Mutation trials on a minibinder against a thiamine-binding protein domain

The target was a thiamine-binding protein domain-containing protein from Synergistales.

Target sequence: MPVRPSGCRRKRVKQGRREEKIPERERGIPVCSLEKTMTCELSFLPIQAEDYSSEVKKVLSMIKNSGLEHIVGDMSTTVRGDPQTVWSLVEAIYDSMFTQCRFVLDIRVSNVCGCN

Starting binder sequence: GSIDNLSEEELNEIIKELIEELKRKAKEKGDPILYIRAGRMTRAIESMGFSKEDLRSIIKMLRKWIKELDS

Structure prediction before any mutation:
């Protein structure tokens, strides 16, 4: 899956095509991506008395190995990318951790890409 | 341990007290991340329907968090 940057603005793709000049009013239209992008905040909360650092490390490893753009924060990790890939990651975390510990997995999803 | 025989109501009372202590310590230390952690635990307890065993685990977790702040 190609990684699409979530920048505020993208330049028009002009290569390989013949187009009429784009009016200035179209320059003002936000263009995030030609493909769907999902932003998802994941917060994995283990519910166990024993040390859970290995369980947290497993979840972080799955996120890092997903190939999705991600930012690890103090309280959660945010991923961004193709919605099918994001949902597959969420499912993989749940299924993999189901037998490892009791947990709550908080999920917040959005189609806001930072451009608009 | 001493919480093994408590009722659900008694376990929730202990949790409520521990969360308030954690919030107080977070305010005292100026620690907004700790406030957020306490809030996430509160929401989980209110929404997830935890068993008594889960509630006991939560108590032990909260006691560890508070102990770590005091060291």

All structures and mutation effects described here were inferred from computed predictions, and none was measured.

Trial 1 combined R40K and W65F. On the binder's second helix, Arg40 had formed a salt bridge with target Glu41, hydrogen-bonded to Ser43 and the Met75 backbone, and lain against Met75. Trp65, on the third helix, had hydrogen-bonded to target Tyr52. The binder ended up with weaker predicted binding, and the starting design remained the baseline, the best so far. The variant could not be placed reliably on the target. Lysine offers fewer hydrogen bonds than arginine and phenylalanine's ring has no donor, so either may have contributed.

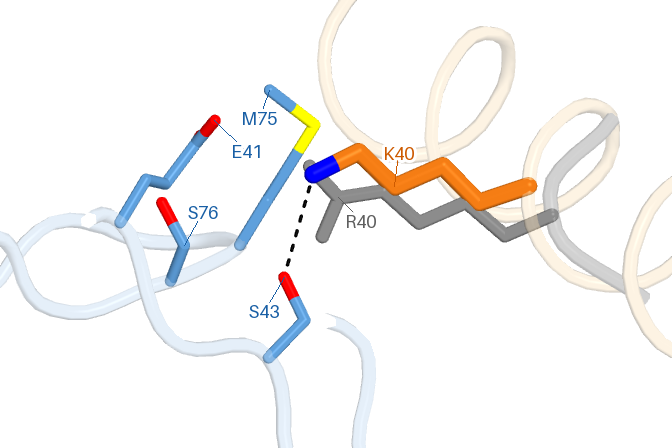
R40K beside target Glu41, Ser43 and Met75, with the old side chain gray, the new one orange and target residues blue. Here and below, any dashes link polar atoms that lie close in one sampled model; the text goes by what most predictions agree on, which may be fewer bonds.

Trial 2 made R37E, R40N, A44I and M61Y. Binder Arg37 and Arg40 had both touched target Met75, Ala44 had touched Val104, and third-helix Met61 had met Ile47, Gln48 and Tyr52. Here the mutations lowered predicted binding and were dropped. No dependable pose emerged, leaving it open whether losing two arginines or adding bulk at 44 and 61 mattered more.

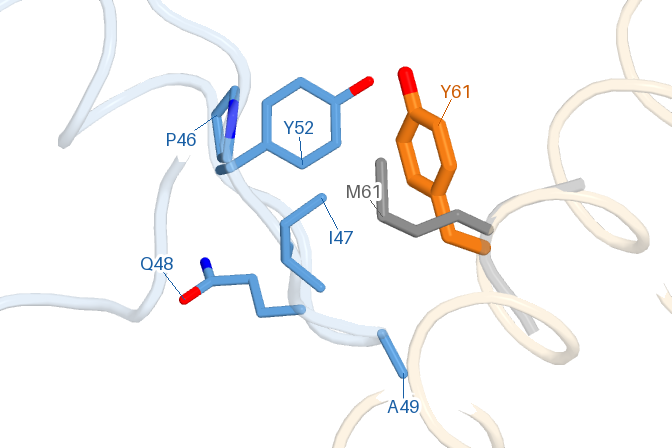
M61Y laid onto the baseline pose, near target Ile47, Gln48 and Tyr52.

Trial 3 tested F50Y, D54E, M61F and K64R. Phe50, in the loop between the binder's second and third helices, had rested on target Ile47 and Val104. Binder Asp54 had formed a salt bridge with target Arg102, Met61 had lain by Ile47, and Lys64 had grazed Ala49 and Asp51. Due to these mutations, the modelled interaction was undermined, and the baseline stood. The pose was uncertain. All four side chains grew, which may have crowded the interface.

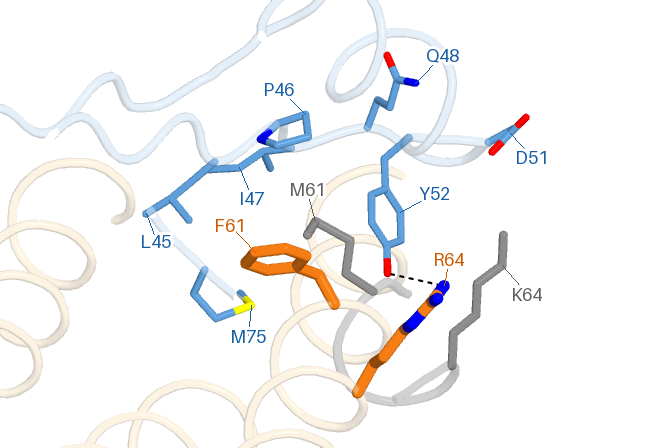
M61F and K64R near target Ile47, Gln48, Asp51 and Tyr52.

Trial 4 introduced P32K, I33Y, R40E and M48Y. Binder Pro32 had lacked a stable contact, Ile33 had touched target Asp74 and Met75, Arg40 had held its polar network, and the loop's Met48 had just reached Val104. For predicted binding, the set was beneficial, and it became the baseline. Binder Tyr48 settled against target Val104, Tyr33 kept the old contacts, and Lys32 found none. Glu40 retained the Ser43 hydrogen bond but lost the salt bridge and sat near like-charged Asp106. Target Leu45 exchanged binder Met41 for Met61 and Trp65. Better nonpolar packing may have outweighed the poorer charge match.

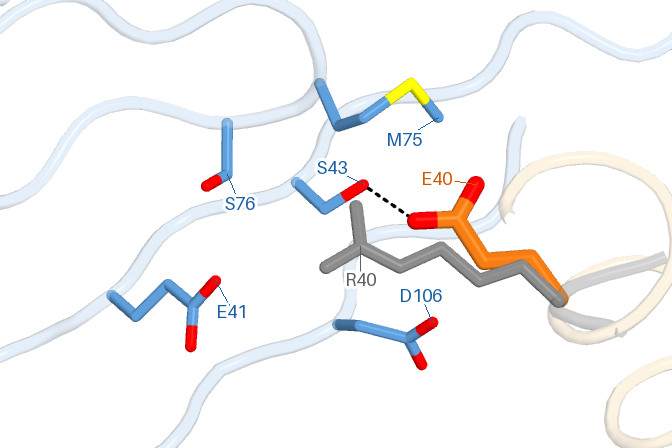
R40E among target Glu41, Ser43, Met75 and Asp106.

Trial 5 applied E40K, S57D, I58V and M61D. Binder Glu40 had bonded to target Ser43. Along the third helix, Ser57 had touched target Gln48, Ile58 had touched Ile47, and Met61 had covered both and Leu45. For this variant, predicted affinity fell far below the baseline, which was kept. No trustworthy pose was found. Putting a charged aspartate against nonpolar residues while shortening Ile58 was a plausible cause.

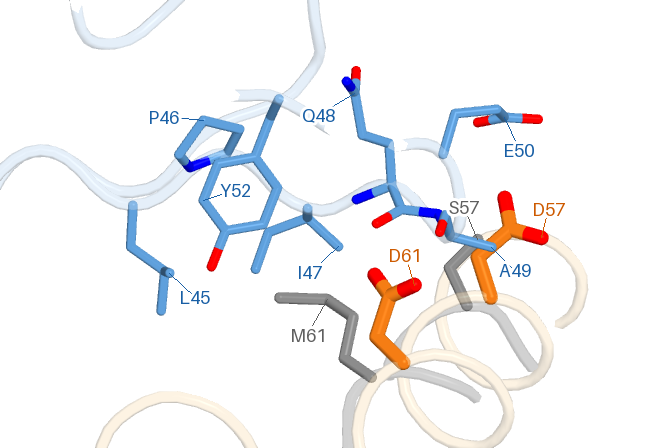
M61D and S57D laid onto the baseline pose, near target Leu45, Ile47 and Gln48.

Trial 6 paired E40K with M41Y. Binder Glu40 had sat by target Ser43 and Asp106, while Met41 had only brushed Leu45. If both were made, the binder was predicted to bind far better, so both were carried forward. The pose shifted. Binder Tyr41 lay against target Leu45 and Tyr52 and hydrogen-bonded to the Pro46 backbone, while Lys40 touched Leu45 and Met75 and bonded to the Met75 backbone. Binder Arg37 moved from target Met75 to Tyr52, Ile36 reached Asp74, Lys64 bonded to the Glu50 backbone, and Tyr33 left Asp74 and Met75. Tyrosine's ring and hydroxyl seemed to suit a nonpolar patch edged by exposed backbone. Lysine removed a likely repulsion, but it had also appeared in two weaker variants, so its benefit may have depended on its neighbors.

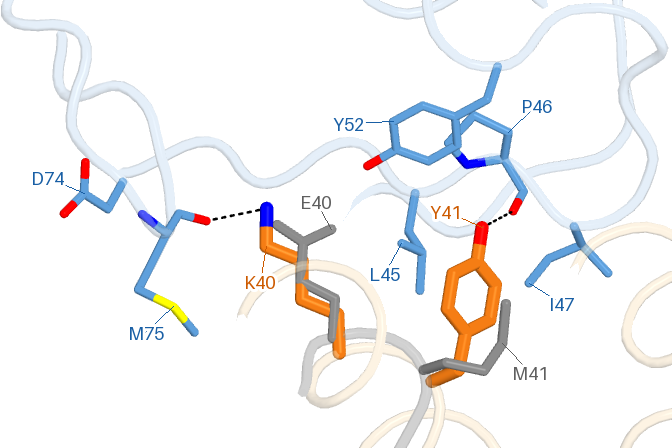
E40K and M41Y near target Leu45, Pro46, Tyr52 and Met75, with the old binder laid onto the new pose.

Trial 7 made F50V and K64F. Binder Phe50 had spanned target Ile47 and Val104, and Lys64 had bonded to the Glu50 backbone. As for this pair, the binder ended up with much weaker predicted binding, and neither was kept. The pose was unresolved. Valine was probably too short to span the patch, and phenylalanine could not replace lysine's hydrogen bond.

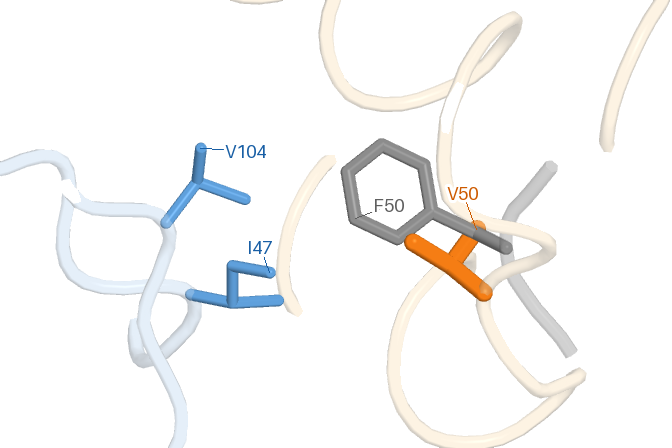
F50V beside target Ile47 and Val104.

Trial 8 combined I36L, Y41V, S57F and I58W. Binder Ile36 had touched target Asp74 and Met75, Tyr41 had engaged Leu45, Pro46 and Tyr52, and Ser57 and Ile58 had met Gln48 and Ile47. Here the mutations sharply lowered predicted binding and were discarded. No convincing complex was modelled. Removing the ring at 41 and adding two large rings to the third helix may both have spoiled the fit.

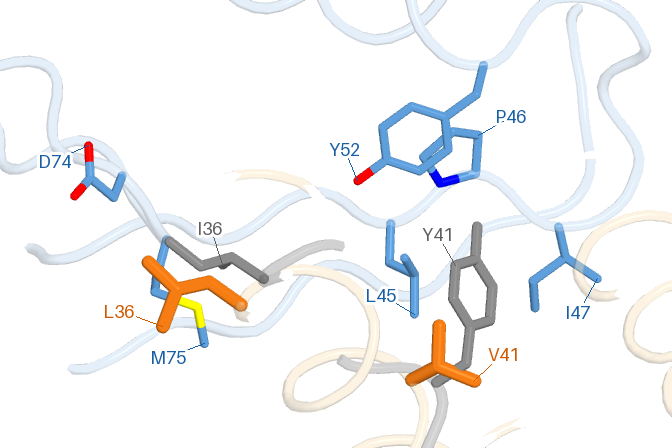
I36L and Y41V near target Leu45, Tyr52, Asp74 and Met75.

Trial 9 tested D54Q and M61R. Both binder residues had touched target Ile47, and Asp54 had also paired with Arg102. Due to these mutations, the modelled interaction was severely undermined, and the baseline was retained. Binder Gln54 kept target Ile47 but lost Arg102, Arg61 turned to Tyr52, and Lys64 lost its backbone bond. New contacts, including a salt bridge from binder Arg43 to target Asp106, did not compensate. The cost probably lay in the broken charge pair and reduced cover on Ile47.

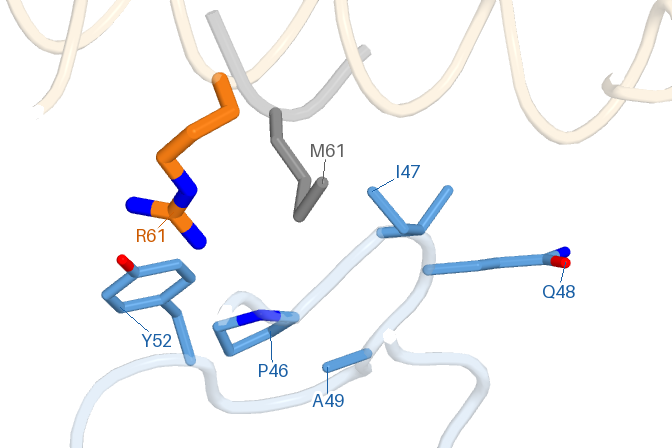
M61R near target Ile47, Gln48 and Tyr52.

Trial 10 introduced R37A and K40Q. Binder Arg37 had leaned on target Tyr52, and Lys40 had touched Leu45 and Met75, bonding to the latter's backbone. For predicted binding, the pair was strongly detrimental and was set aside. Gln40 preserved lysine's contacts, but Ala37 touched target Met75 instead of Tyr52, and binder Lys64 again lost its bond. This pointed toward position 37, though the charge at 40 had also gone.

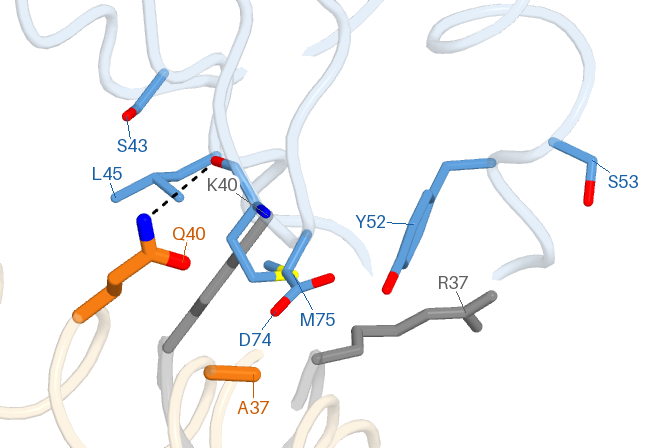
K40Q and R37A near target Leu45, Tyr52 and Met75.

Trial 11 applied G39I on the second helix and K67R on the third. Neither old residue had made lasting contact with the target. For this variant, predicted affinity rose, and it became the baseline. Binder Ile39 lay against target Met75, while Ile36 left that residue and Lys40 lost its backbone bond there. Arg67 made no stable contact. Isoleucine was the likelier contributor, since it gave methionine a nonpolar partner and suits a helix better than glycine, but it was not tested alone.

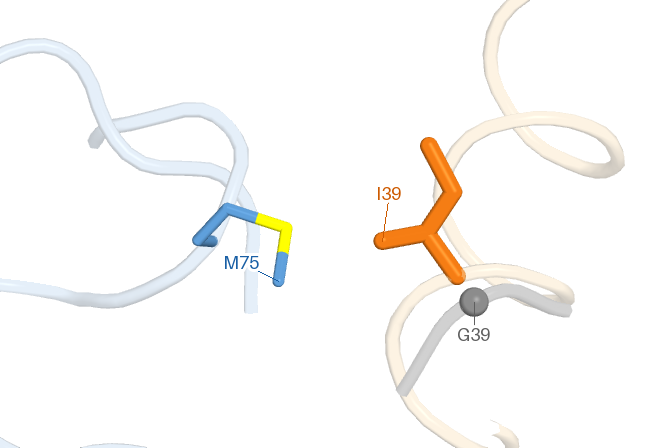
G39I beside target Met75.

Trial 12 paired R37N with R43K on the second helix. Binder Arg37 had rested on target Tyr52, and Arg43 had no regular partner. If both were made, the binder was predicted to bind far worse, so the baseline stayed. Asn37 still touched target Tyr52 and even hydrogen-bonded to it, but binder Met61 moved from Ile47 to Tyr52 and Lys64 lost its bond. The extra hydrogen bond apparently could not offset these losses.

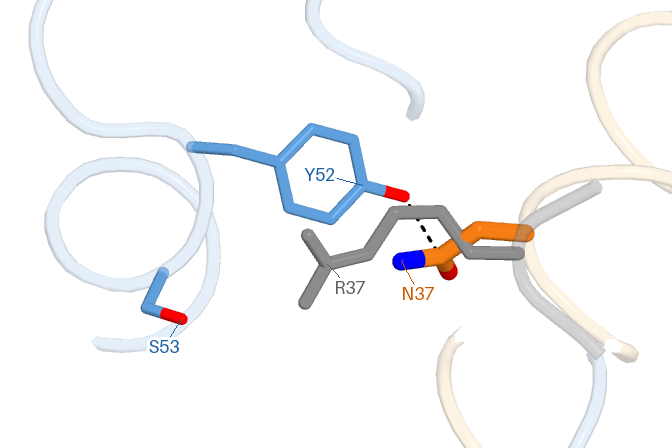
R37N beside target Tyr52 and Ser53.

Trial 13 made K40Q, Y41L, F50R and S57T. Binder Lys40 had touched target Leu45 and Met75, Tyr41 had engaged Leu45, Pro46 and Tyr52, Phe50 had covered Ile47 and Val104, and Ser57 had met Gln48. As for this set, the binder ended up with far poorer predicted binding, and it was dropped. Its placement was unreliable, perhaps because two central rings were lost and one gave way to a charge facing nonpolar residues.

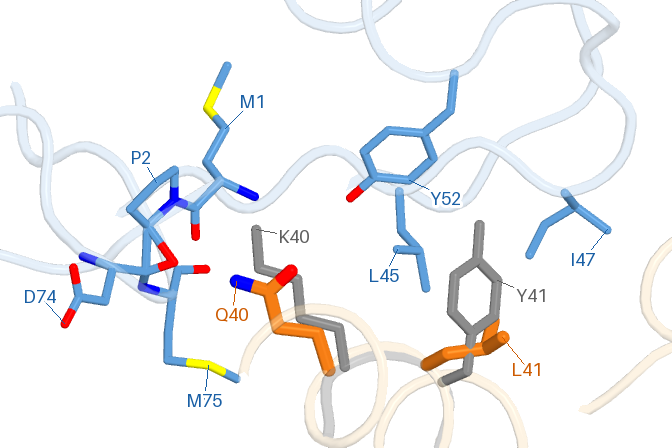
K40Q and Y41L laid onto the baseline pose, near target Leu45, Tyr52 and Met75.

Trial 14 tested Y41F and F50Y, removing one hydroxyl and adding another. Binder Tyr41 had touched target Leu45 and Tyr52 and bonded to the Pro46 backbone, and Phe50 had covered Ile47 and Val104. Here the mutations greatly lowered predicted binding, and the baseline held. Phe41 touched target Leu45 and Ile47 but lost Pro46 and Tyr52. Tyr50 kept the old contacts, yet nearby binder Tyr48 lost both its packing on target Val104 and a hydrogen bond to Asp106. The missing hydroxyl may have anchored residue 41, and the added one may have disturbed the loop.

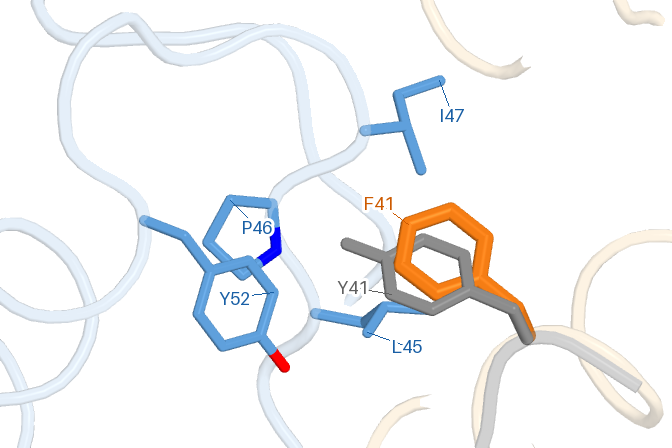
Y41F near target Leu45, Pro46, Ile47 and Tyr52.

Trial 15 combined R37M and D54Y. Binder Arg37 had touched target Tyr52, while Asp54 had touched Ile47 and paired with Arg102. Due to these mutations, the modelled interaction was heavily undermined, and neither was adopted. Met37 only skimmed target Leu45. Tyr54 spread over Ile47, Gln48 and Arg102 without a salt bridge, and binder Met61 and Lys64 lost their holds on target Ile47 and Glu50. Broader packing seemed a poor substitute for complementary charge.

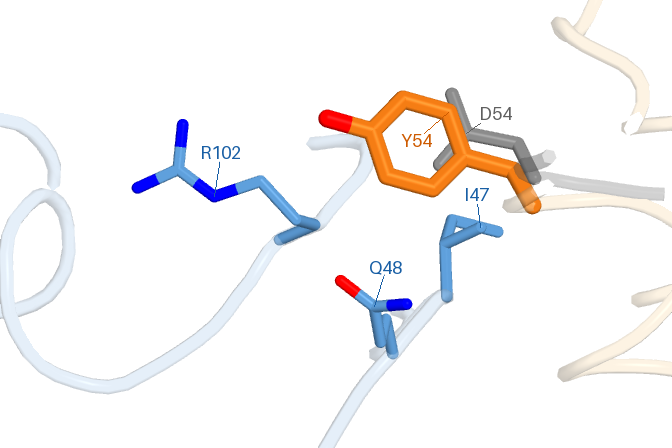
D54Y against target Ile47, Gln48 and Arg102.

Trial 16 introduced I36G, R37I, Y48V and K52L. Binder Ile36 had touched target Asp74, Arg37 had touched Tyr52, and Tyr48 had engaged Val104 and Asp106. Binder Lys52, on the third helix, had no stable contact. For predicted binding, the set was highly detrimental and was not kept. Gly36 hardly reached target Met75, Ile37 kept Tyr52, Leu52 found no partner, and Val48 kept Val104 without bonding to Asp106. Binder Tyr41 left target Tyr52, and Lys64 lost its bond. Several losses probably added up.

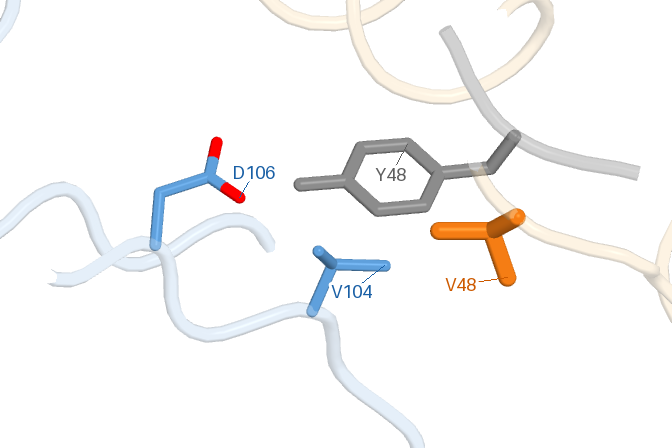
Y48V near target Val104 and Asp106.

Trial 17 applied R37W and Y48V. Binder Arg37 had lain on target Tyr52, and Tyr48 had touched Val104 and bonded to Asp106. For this variant, predicted affinity fell steeply, leaving the baseline in place. Trp37 moved to target Leu45, and Val48 again kept only Val104. Binder Ile39, Tyr41 and Asp54 lost target Met75, Tyr52 and Ile47, respectively. The bulky tryptophan may have displaced its neighbors, while valine had no hydroxyl to offer Asp106.

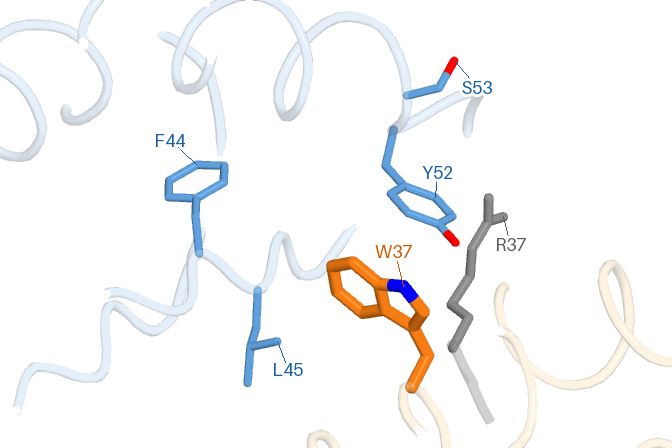
R37W near target Leu45 and Tyr52.

Trial 18 paired I39Y with F50N. Binder Ile39 had rested on target Met75, and Phe50 on Ile47 and Val104. If both were made, the binder was predicted to bind much worse, so neither was carried forward. No credible pose resulted. Small, polar asparagine likely suited the nonpolar patch poorly, and tyrosine's effect could not be separated from it.

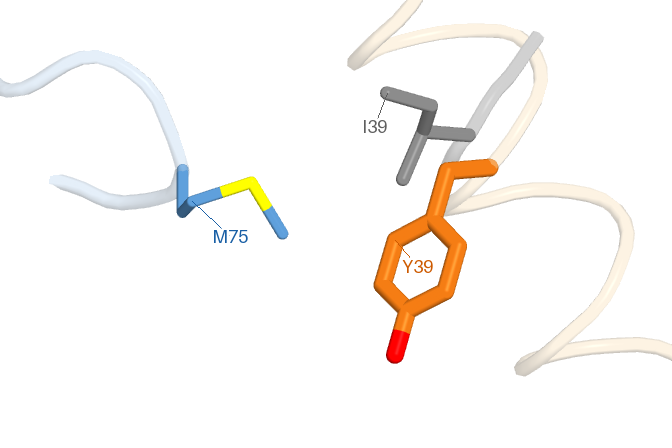
I39Y beside target Met75.

The best design overall came from trial 11. It carried P32K, I33Y, G39I, R40K, M41Y, M48Y and K67R, had a confidently modelled interface, and was predicted to bind far better than the start.

Final binder sequence: GSIDNLSEEELNEIIKELIEELKRKAKEKGDKYLYIRAIKYTRAIESYGFSKEDLRSIIKMLRKWIRELDS

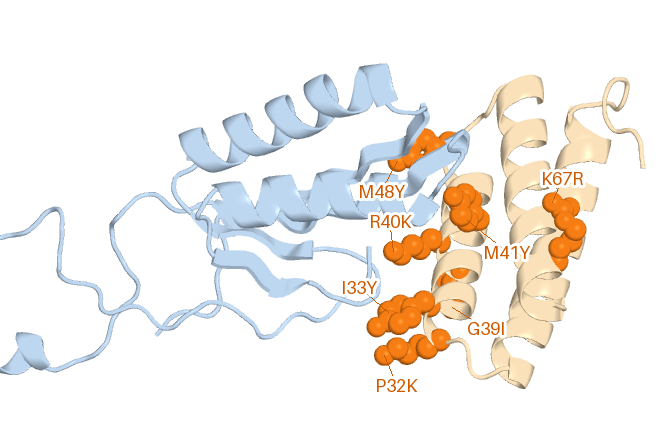
The final complex, with the target pale blue, the binder pale orange and side chains that differ from the start as orange spheres.

Every trial changed several residues, so preferences at single positions remained inferences. The predictions favored nonpolar cover over the target's strand residues Leu45, Ile47 and Val104, with polar partners at the edges. Binder Tyr41 and Tyr48 did both jobs, packing with their rings and hydrogen-bonding to the target's Pro46 backbone and Asp106. Binder Phe50, Ile58 and Met61 covered target Ile47, and Ile39 and Lys40 met Met75. Around these, the predictions favored a short acidic residue at binder position 54 for target Arg102, Arg37 and Trp65 against target Tyr52, and Lys64 for the Glu50 backbone, whose bond was lost in several weaker variants.

The predictions argued against replacing binder Arg37, Tyr41, Phe50 or Asp54, even with similar side chains, and against putting charge or extra bulk on the third helix at positions 57, 58 and 61, where it faced target Ile47 and Gln48. They favored building out from positions that had touched the target little or not at all, as at 39, 41 and 48.